The binder covers a largely hydrophobic patch on PilH, a twitching motility response regulator from an unclassified Massilia, where an exposed strand runs between two helices. The binder is a nanobody, numbered sequentially along its chain rather than by an antibody scheme. All structures and binding effects here are computed, not measured.

Target: MASQKILVVDDSASQRMLVAALLTQEGHQVIMACDGEEAVRLSKSELPDLIIMDIVMPGLNGFQATRAITSDEATWHIPVILLTSKDMDSDRVWALRQGATAFMNKPLNHSALLELVNTLA

Starting nanobody and first parent: EVQLVESGGGLVQPGGSLRLSCAASGFTFTSYFMAWFRQAPGKEREGVSGIDAKGDVAYYADSVKGRFTISSDNAKNTVYLQMNSLRPEDTAVYYCARPASPFILGLDVRLYAYWGKGTLVTVSS

The predicted pose of the binder on its target:
Amino acid sequence: MASQKILVVDDSASQRMLVAALLTQEGHQVIMACDGEEAVRLSKSELPDLIIMDIVMPGLNGFQATRAITSDEATWHIPVILLTSKDMDSDRVWALRQGATAFMNKPLNHSALLELVNTLA
Amino acid sequence: EVQLVESGGGLVQPGGSLRLSCAASGFTFTSYFMAWFRQAPGKEREGVSGIDAKGDVAYYADSVKGRFTISSDNAKNTVYLQMNSLRPEDTAVYYCARPASPFILGLDVRLYAYWGKGTLVTVSS
């Protein structure tokens, strides 16, 4: 498996750290953001290979952050996986319209996430 | 084994219509975003339209919006592309495709792992 630089974005420290630990165990370099504004800033300054973004966050939410990233000339190429606690058809539509590459439900299936990360490498 | 079989291509005059079909088998059809791509001579393969069969949500490239309609028949595991008001620049081999993962959305050709053999559409007077 190729090592990647992955930005993990979640306002929940416990959920952010869980995903970060999983990816680190697979040999990836993980950088973390606690909100959507930090995610947008770090996407530009760090240019990660992949972003894993929780949707529900205070302030700039995951949909808005994804739109900002996919609309910027410097970062539009970076794939974004959006995570949600609910599997609503409207959330899948919204994810597609913001330019997200993929959409997953929580609780995360760890092997499914790792397979998706590997596919997007 | 995943199989995607396109049909419905042919020769048509400008302004005409064709309906393409893609019969899918070997996977849970309703779990995937399904898409049509096309490749014109000397050009790279490009996304045309896609559909999320579960949510019945369609997406279109700007060049075909308003002229093409994608749909699915989940009982038949089949995706359709209704192509109206055809133009010479629509001439291409049209491919049905499935992404590598059920979590993938959109029309990024690099993320599609399973392809039909294609059906030729020629728009010429």

## Variant 1

Aspartate 52 to asparagine in CDR2 comes with leucine 105 to alanine in CDR3. Asp52 forms a salt bridge with target Arg92, and Leu105 rests on target Leu96. For predicted binding, this is a large step backward. No reliable pose emerges, so lost charge and lost packing are only plausible causes.

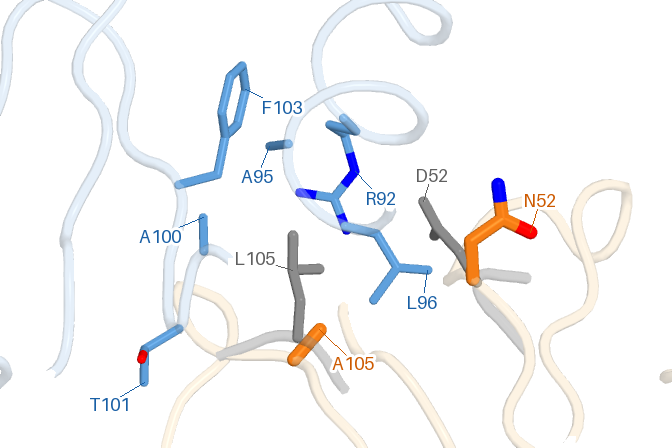
Leucine 105 to alanine and aspartate 52 to asparagine, overlaid on the parent's pose (old side chains gray, new orange), with target Arg92 and Leu96 in blue. Throughout, dashed lines are the polar contacts of just the one model drawn; only those that persist from model to model count as bonds in the text.

## Variant 2

Leucine 105 to alanine returns with aspartate 52 to glutamate and phenylalanine 103 to leucine. The binder's Phe103 lies against target Met104, Ala112 and Leu116. Predicted binding weakens sharply. Again the binder cannot be placed reliably, so keeping the negative charge apparently isn't enough.

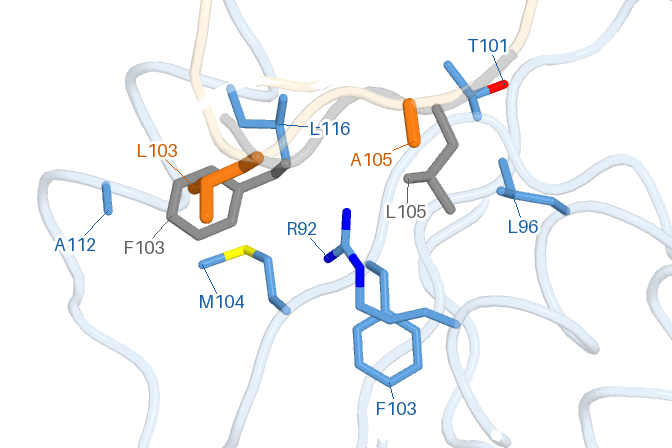
Phenylalanine 103 to leucine and leucine 105 to alanine, with target Leu96, Met104 and Leu116.

## Variant 3

Phenylalanine 103 to leucine now accompanies proline 102 to isoleucine; the proline only grazes target Arg92. The binder is expected to bind far less tightly. Ile102's backbone hydrogen-bonds to that arginine, but Leu103 misses target Ala112 and Leu116, suggesting leucine is too short.

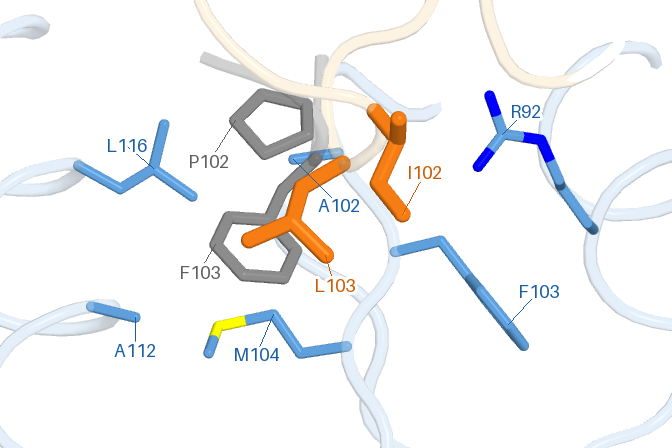
Phenylalanine 103 to leucine and proline 102 to isoleucine, with target Arg92, Met104 and Leu116.

## Variant 4

The mutations are glycine 55 to tyrosine, tyrosine 59 to arginine and phenylalanine 103 to tyrosine. Gly55 has no steady partner, while Tyr59 touches target Leu96. In predicted binding, the set is an improvement and becomes the parent.

Tyr55 hydrogen-bonds to target Asp89 and covers target Val93. Arg59 keeps its predecessor's contact, reaches target Gly99 and bonds to target Ala100's backbone. Tyr103 loses target Leu116, so the broader CDR2 footprint is the likelier benefit, though no mutation is isolated.

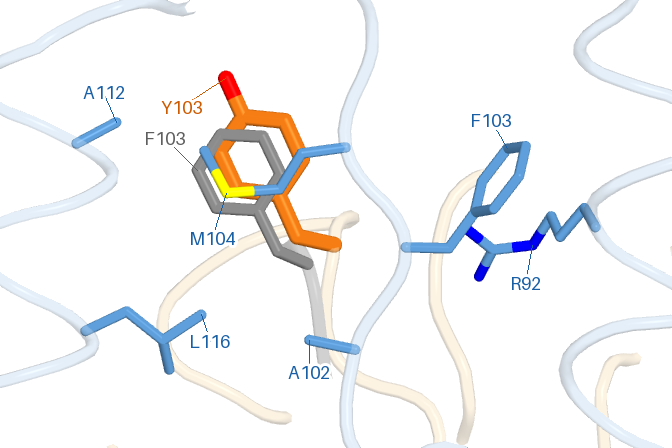
Phenylalanine 103 to tyrosine, with target Met104, Ala112 and Leu116.

## Variant 5

Arginine 110 to threonine replaces a side chain that leans on target Leu120 and hydrogen-bonds to the backbone of target Leu120 and Ala121. Computed binding weakens greatly. Thr110 merely brushes target Thr119, probably lacking the reach to bond to the helix end.

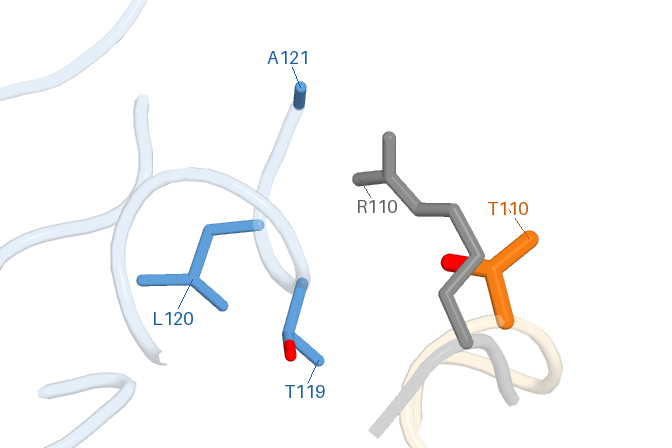
Arginine 110 to threonine, with target Thr119, Leu120 and Ala121.

## Variant 6

Arginine 110 to tryptophan alters the same helix-end contact. The binder is expected to bind much less tightly. Trp110 finds no stable partner, so bulk seems no substitute for arginine's flexible reach and hydrogen-bond donors.

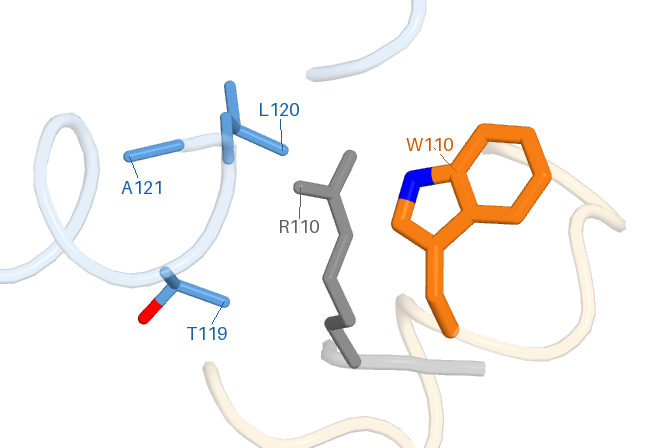
Arginine 110 to tryptophan, with target Thr119, Leu120 and Ala121.

## Variant 7

Leucine 111 to asparagine changes another CDR3 residue resting on target Leu120. Modelled binding takes a large step backward. Asn111 hardly meets the target, and the binder's Arg59 loses its hydrogen bond. A polar amide likely suits this greasy spot poorly.

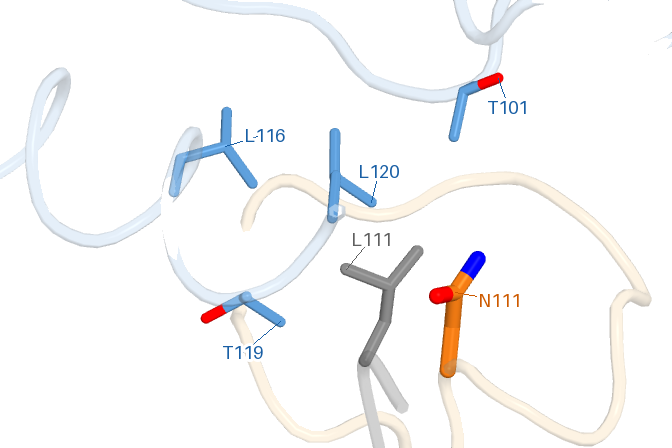
Leucine 111 to asparagine, with target Thr101 and Leu120.

## Variant 8

Proline 102 to aspartate changes a residue whose backbone, in this parent, bonds to target Arg92. Predicted binding improves, and the mutation is kept. The bond persists, and the binder's Tyr103 gains target Leu116. A freer loop or favorable charge may help, but no new salt bridge appears.

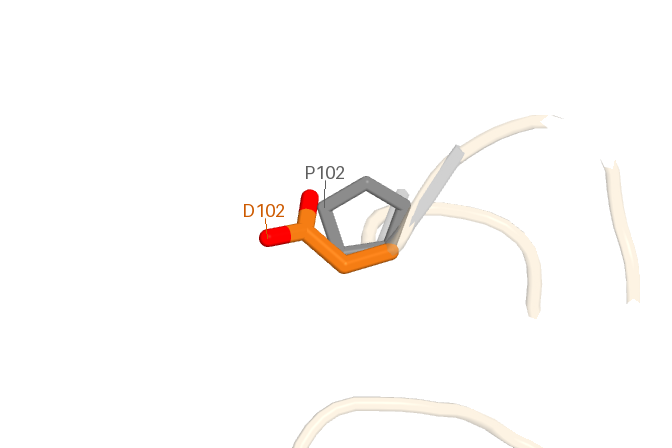
Proline 102 to aspartate, with no target residue near enough to draw.

## Variant 9

Valine 57 to alanine comes with proline 99 to alanine. Val57 touches target Leu96, while Pro99 has no lasting contact. The binder is expected to bind more tightly, making this the parent. Ala57 sits on target Val93 instead, and Ala99 stays out of contact. The contacts don't explain the gain.

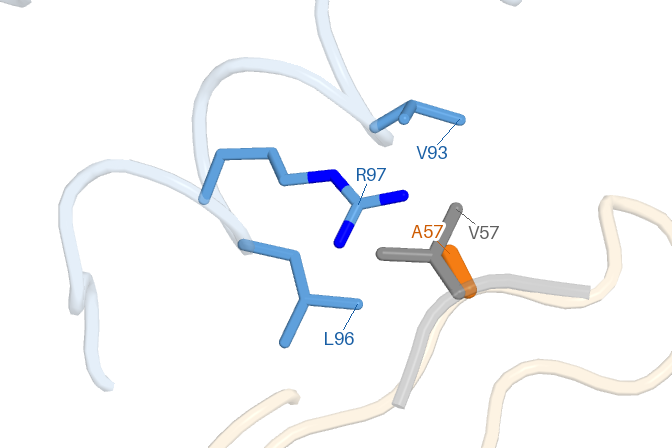
Valine 57 to alanine, with target Val93, Leu96 and Arg97.

## Variant 10

Alanine 57 to glutamine and tyrosine 103 to histidine alter the contact with target Val93 and the ring spanning target Met104, Ala112 and Leu116. The pair is a predicted step backward. Gln57 adds a hydrogen bond to target Arg97, but His103 loses target Ala112 and Leu116, which may outweigh it.

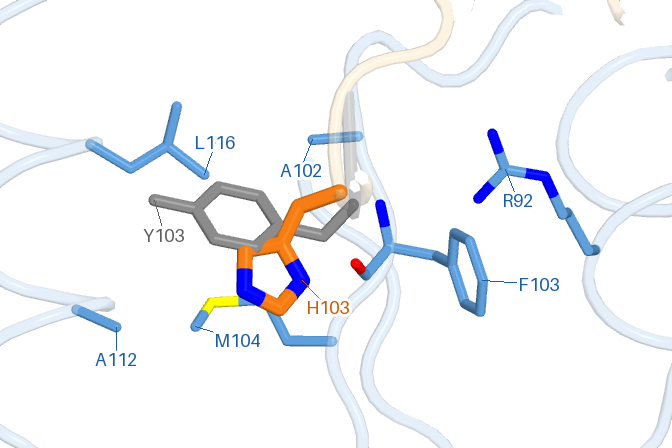
Tyrosine 103 to histidine, with target Met104, Ala112 and Leu116.

## Variant 11

Tyrosine 103 to phenylalanine joins leucine 105 to methionine. Leu105 nestles among target Arg92, Ala95, Leu96 and Phe103. Computed binding holds about steady, and the parent stays. The new ring keeps tyrosine's contacts, while Met105 also reaches target Ala100, Thr101 and Ala102. Both swaps seem to preserve the hydrophobic fit.

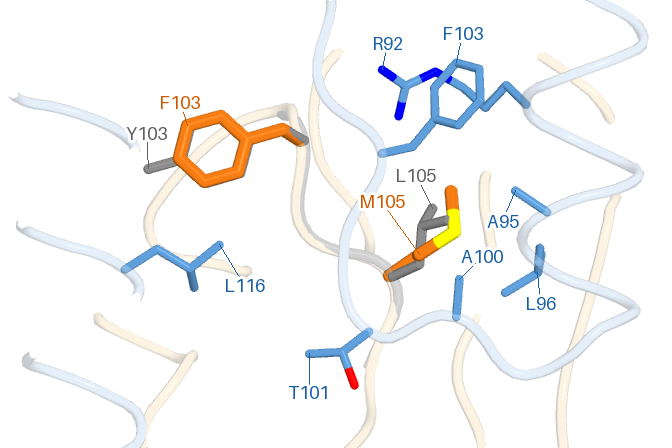
Leucine 105 to methionine and tyrosine 103 to phenylalanine, with target Ala95, Leu96 and Leu116.

## Variant 12

Leucine 111 to serine revisits the contact with target Leu120. The binder is expected to bind far less tightly. Like asparagine, serine only skims the surface, again pointing to a need for nonpolar bulk.

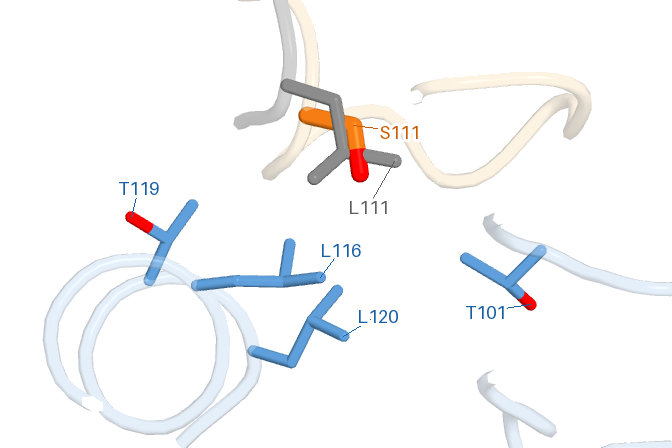
Leucine 111 to serine, with target Thr101, Thr119 and Leu120.

## Variant 13

Tyrosine 55 to arginine, tyrosine 103 to aspartate and leucine 105 to phenylalanine change residues touching target Asp89, Met104 and Leu96, respectively. Together they are a large predicted setback.

Arg55 pairs with target Asp89 but approaches positively charged target Arg92, whose salt bridge to the binder's Asp52 disappears. Asp103 loses target Ala112 and Leu116, while Phe105 packs broadly. Repulsion and a charge on hydrophobic surface could both contribute.

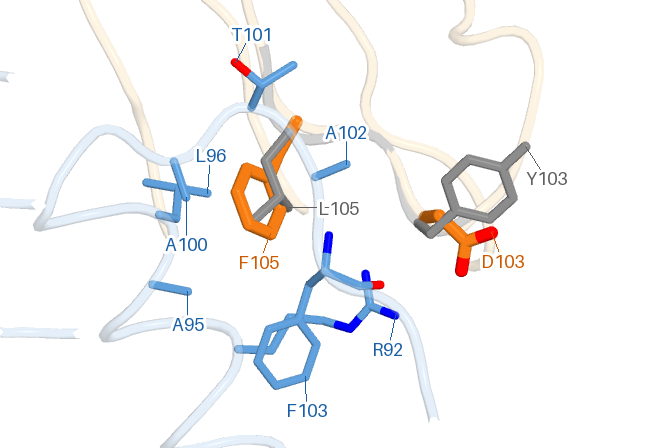
Leucine 105 to phenylalanine and tyrosine 103 to aspartate, with target Arg92, Leu96 and Phe103.

## Variant 14

Tyrosine 55 to alanine, aspartate 102 to glutamate and leucine 105 to glutamine all alter contacts with the target helix bearing Asp89, Arg92 and Leu96. Modelled binding weakens. Ala55 and Glu102 scarcely reach it, and Gln105 trades most of leucine's packing for hydrogen bonds to its backbone, probably too little compensation.

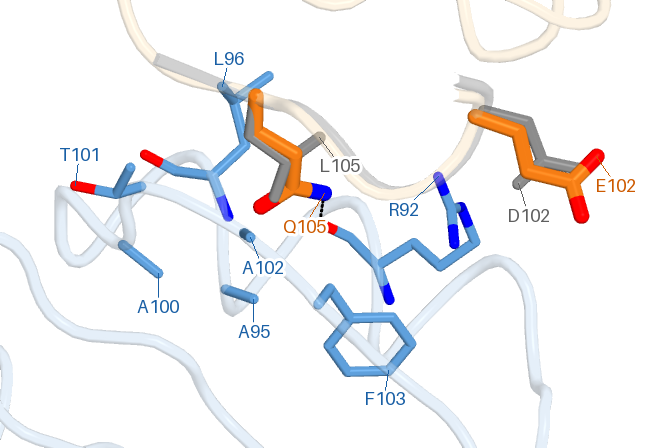
Leucine 105 to glutamine and aspartate 102 to glutamate, with target Arg92, Ala95 and Leu96.

## Variant 15

Aspartate 102 to proline accompanies glycine 106 to alanine. The old residues bond through their backbones to target Arg92 and Thr101, respectively. The binder is expected to bind about as tightly, so the parent stays. Both bonds survive, and Ala106 adds packing against the threonine, perhaps offsetting the proline's return.

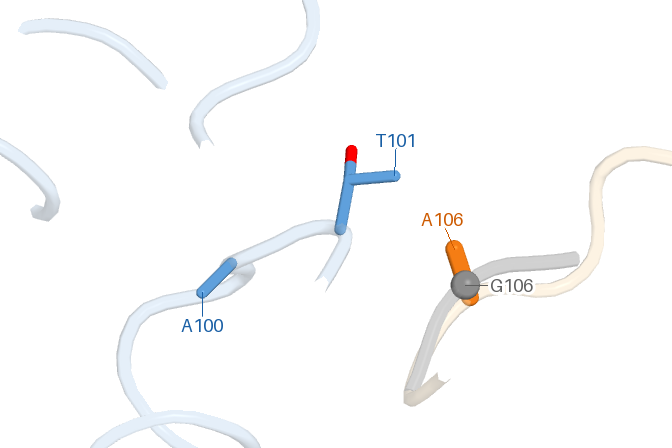
Glycine 106 to alanine, with target Ala100 and Thr101.

## Variant 16

Phenylalanine 33 to aspartate in CDR1 joins tyrosine 55 to tryptophan and aspartate 102 to asparagine. Phe33 covers target Leu96, and Tyr55 bonds to target Asp89. For predicted binding, this is a long step backward. Asp33 abandons the leucine for a salt bridge with target Arg92. Asn102 keeps its backbone bond, but the binder's Trp55 and Arg59 lack the parent's hydrogen bonds. Any of these losses could matter.

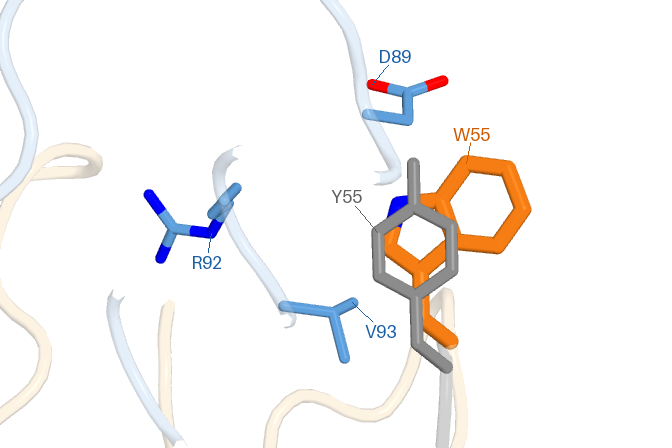
Tyrosine 55 to tryptophan, with target Asp89, Arg92 and Val93.

## Variant 17

The mutations are tyrosine 103 to valine, glycine 106 to glutamine and aspartate 108 to tyrosine. Tyr103 and Gly106 pair with the target's backbone, while Asp108 only grazes target Leu120. Computed binding weakens. Val103 misses target Ala112 and Leu116, Gln106 loses the bond to target Thr101, and Tyr108 makes only glancing contact. The loop likely sits less snugly.

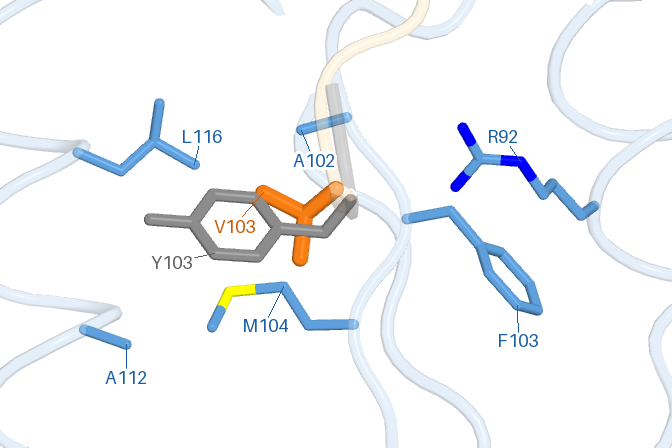
Tyrosine 103 to valine, with target Ala102, Phe103 and Met104.

## Variant 18

Alanine 57 to valine, aspartate 102 to tryptophan and tyrosine 103 to phenylalanine change residues touching target Val93, Arg92 and Ala112, respectively. The binder is expected to bind less tightly. Val57 shifts to target Leu96 and Arg97, Trp102 leans on target Phe103, and the binder's Phe103 loses target Ala112. The contacts offer no clear cause.

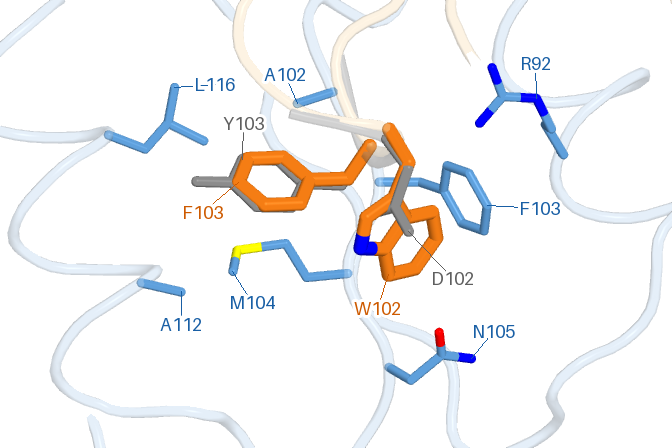
Tyrosine 103 to phenylalanine and aspartate 102 to tryptophan, with target Arg92, Phe103 and Met104.

## What the predictions favor

The best design is variant 9, predicted to bind far better than the start, with a confidently modelled interface. It carries Tyr55, Ala57, Arg59, Ala99, Asp102 and Tyr103.

Final nanobody: EVQLVESGGGLVQPGGSLRLSCAASGFTFTSYFMAWFRQAPGKEREGVSGIDAKYDAARYADSVKGRFTISSDNAKNTVYLQMNSLRPEDTAVYYCARAASDYILGLDVRLYAYWGKGTLVTVSS

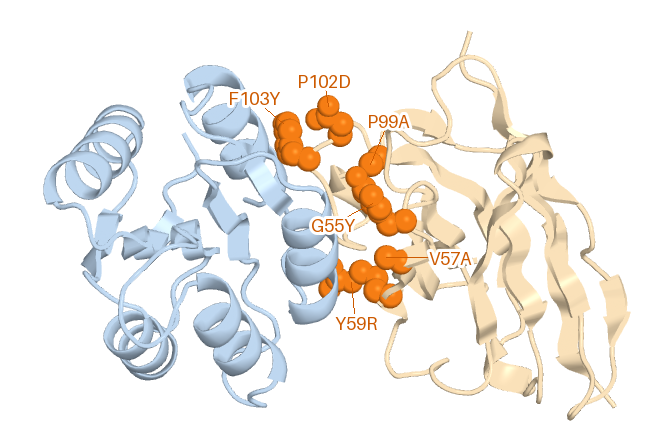
The final complex, with the target pale blue, the binder pale orange and the mutated side chains as orange spheres.

The predictions favor a CDR3 that pairs its backbone with target Thr101 and Phe103 and covers the surrounding hydrophobic surface. That means tyrosine or phenylalanine at binder position 103, and leucine or methionine at 105. Single mutations give the clearest support to Arg110 at the helix end, Leu111 against target Leu120, and aspartate over proline at 102.

Along the other helix, the favored binder has Phe33 on target Leu96, Asp52 opposite target Arg92, Tyr55 bonded to target Asp89, a small residue at 57, and Arg59 reaching target Ala100, though this evidence comes from combined mutations. The predictions argue against replacing Arg110, putting small polar residues at 111, or placing smaller or strongly polar side chains at 103 and 105.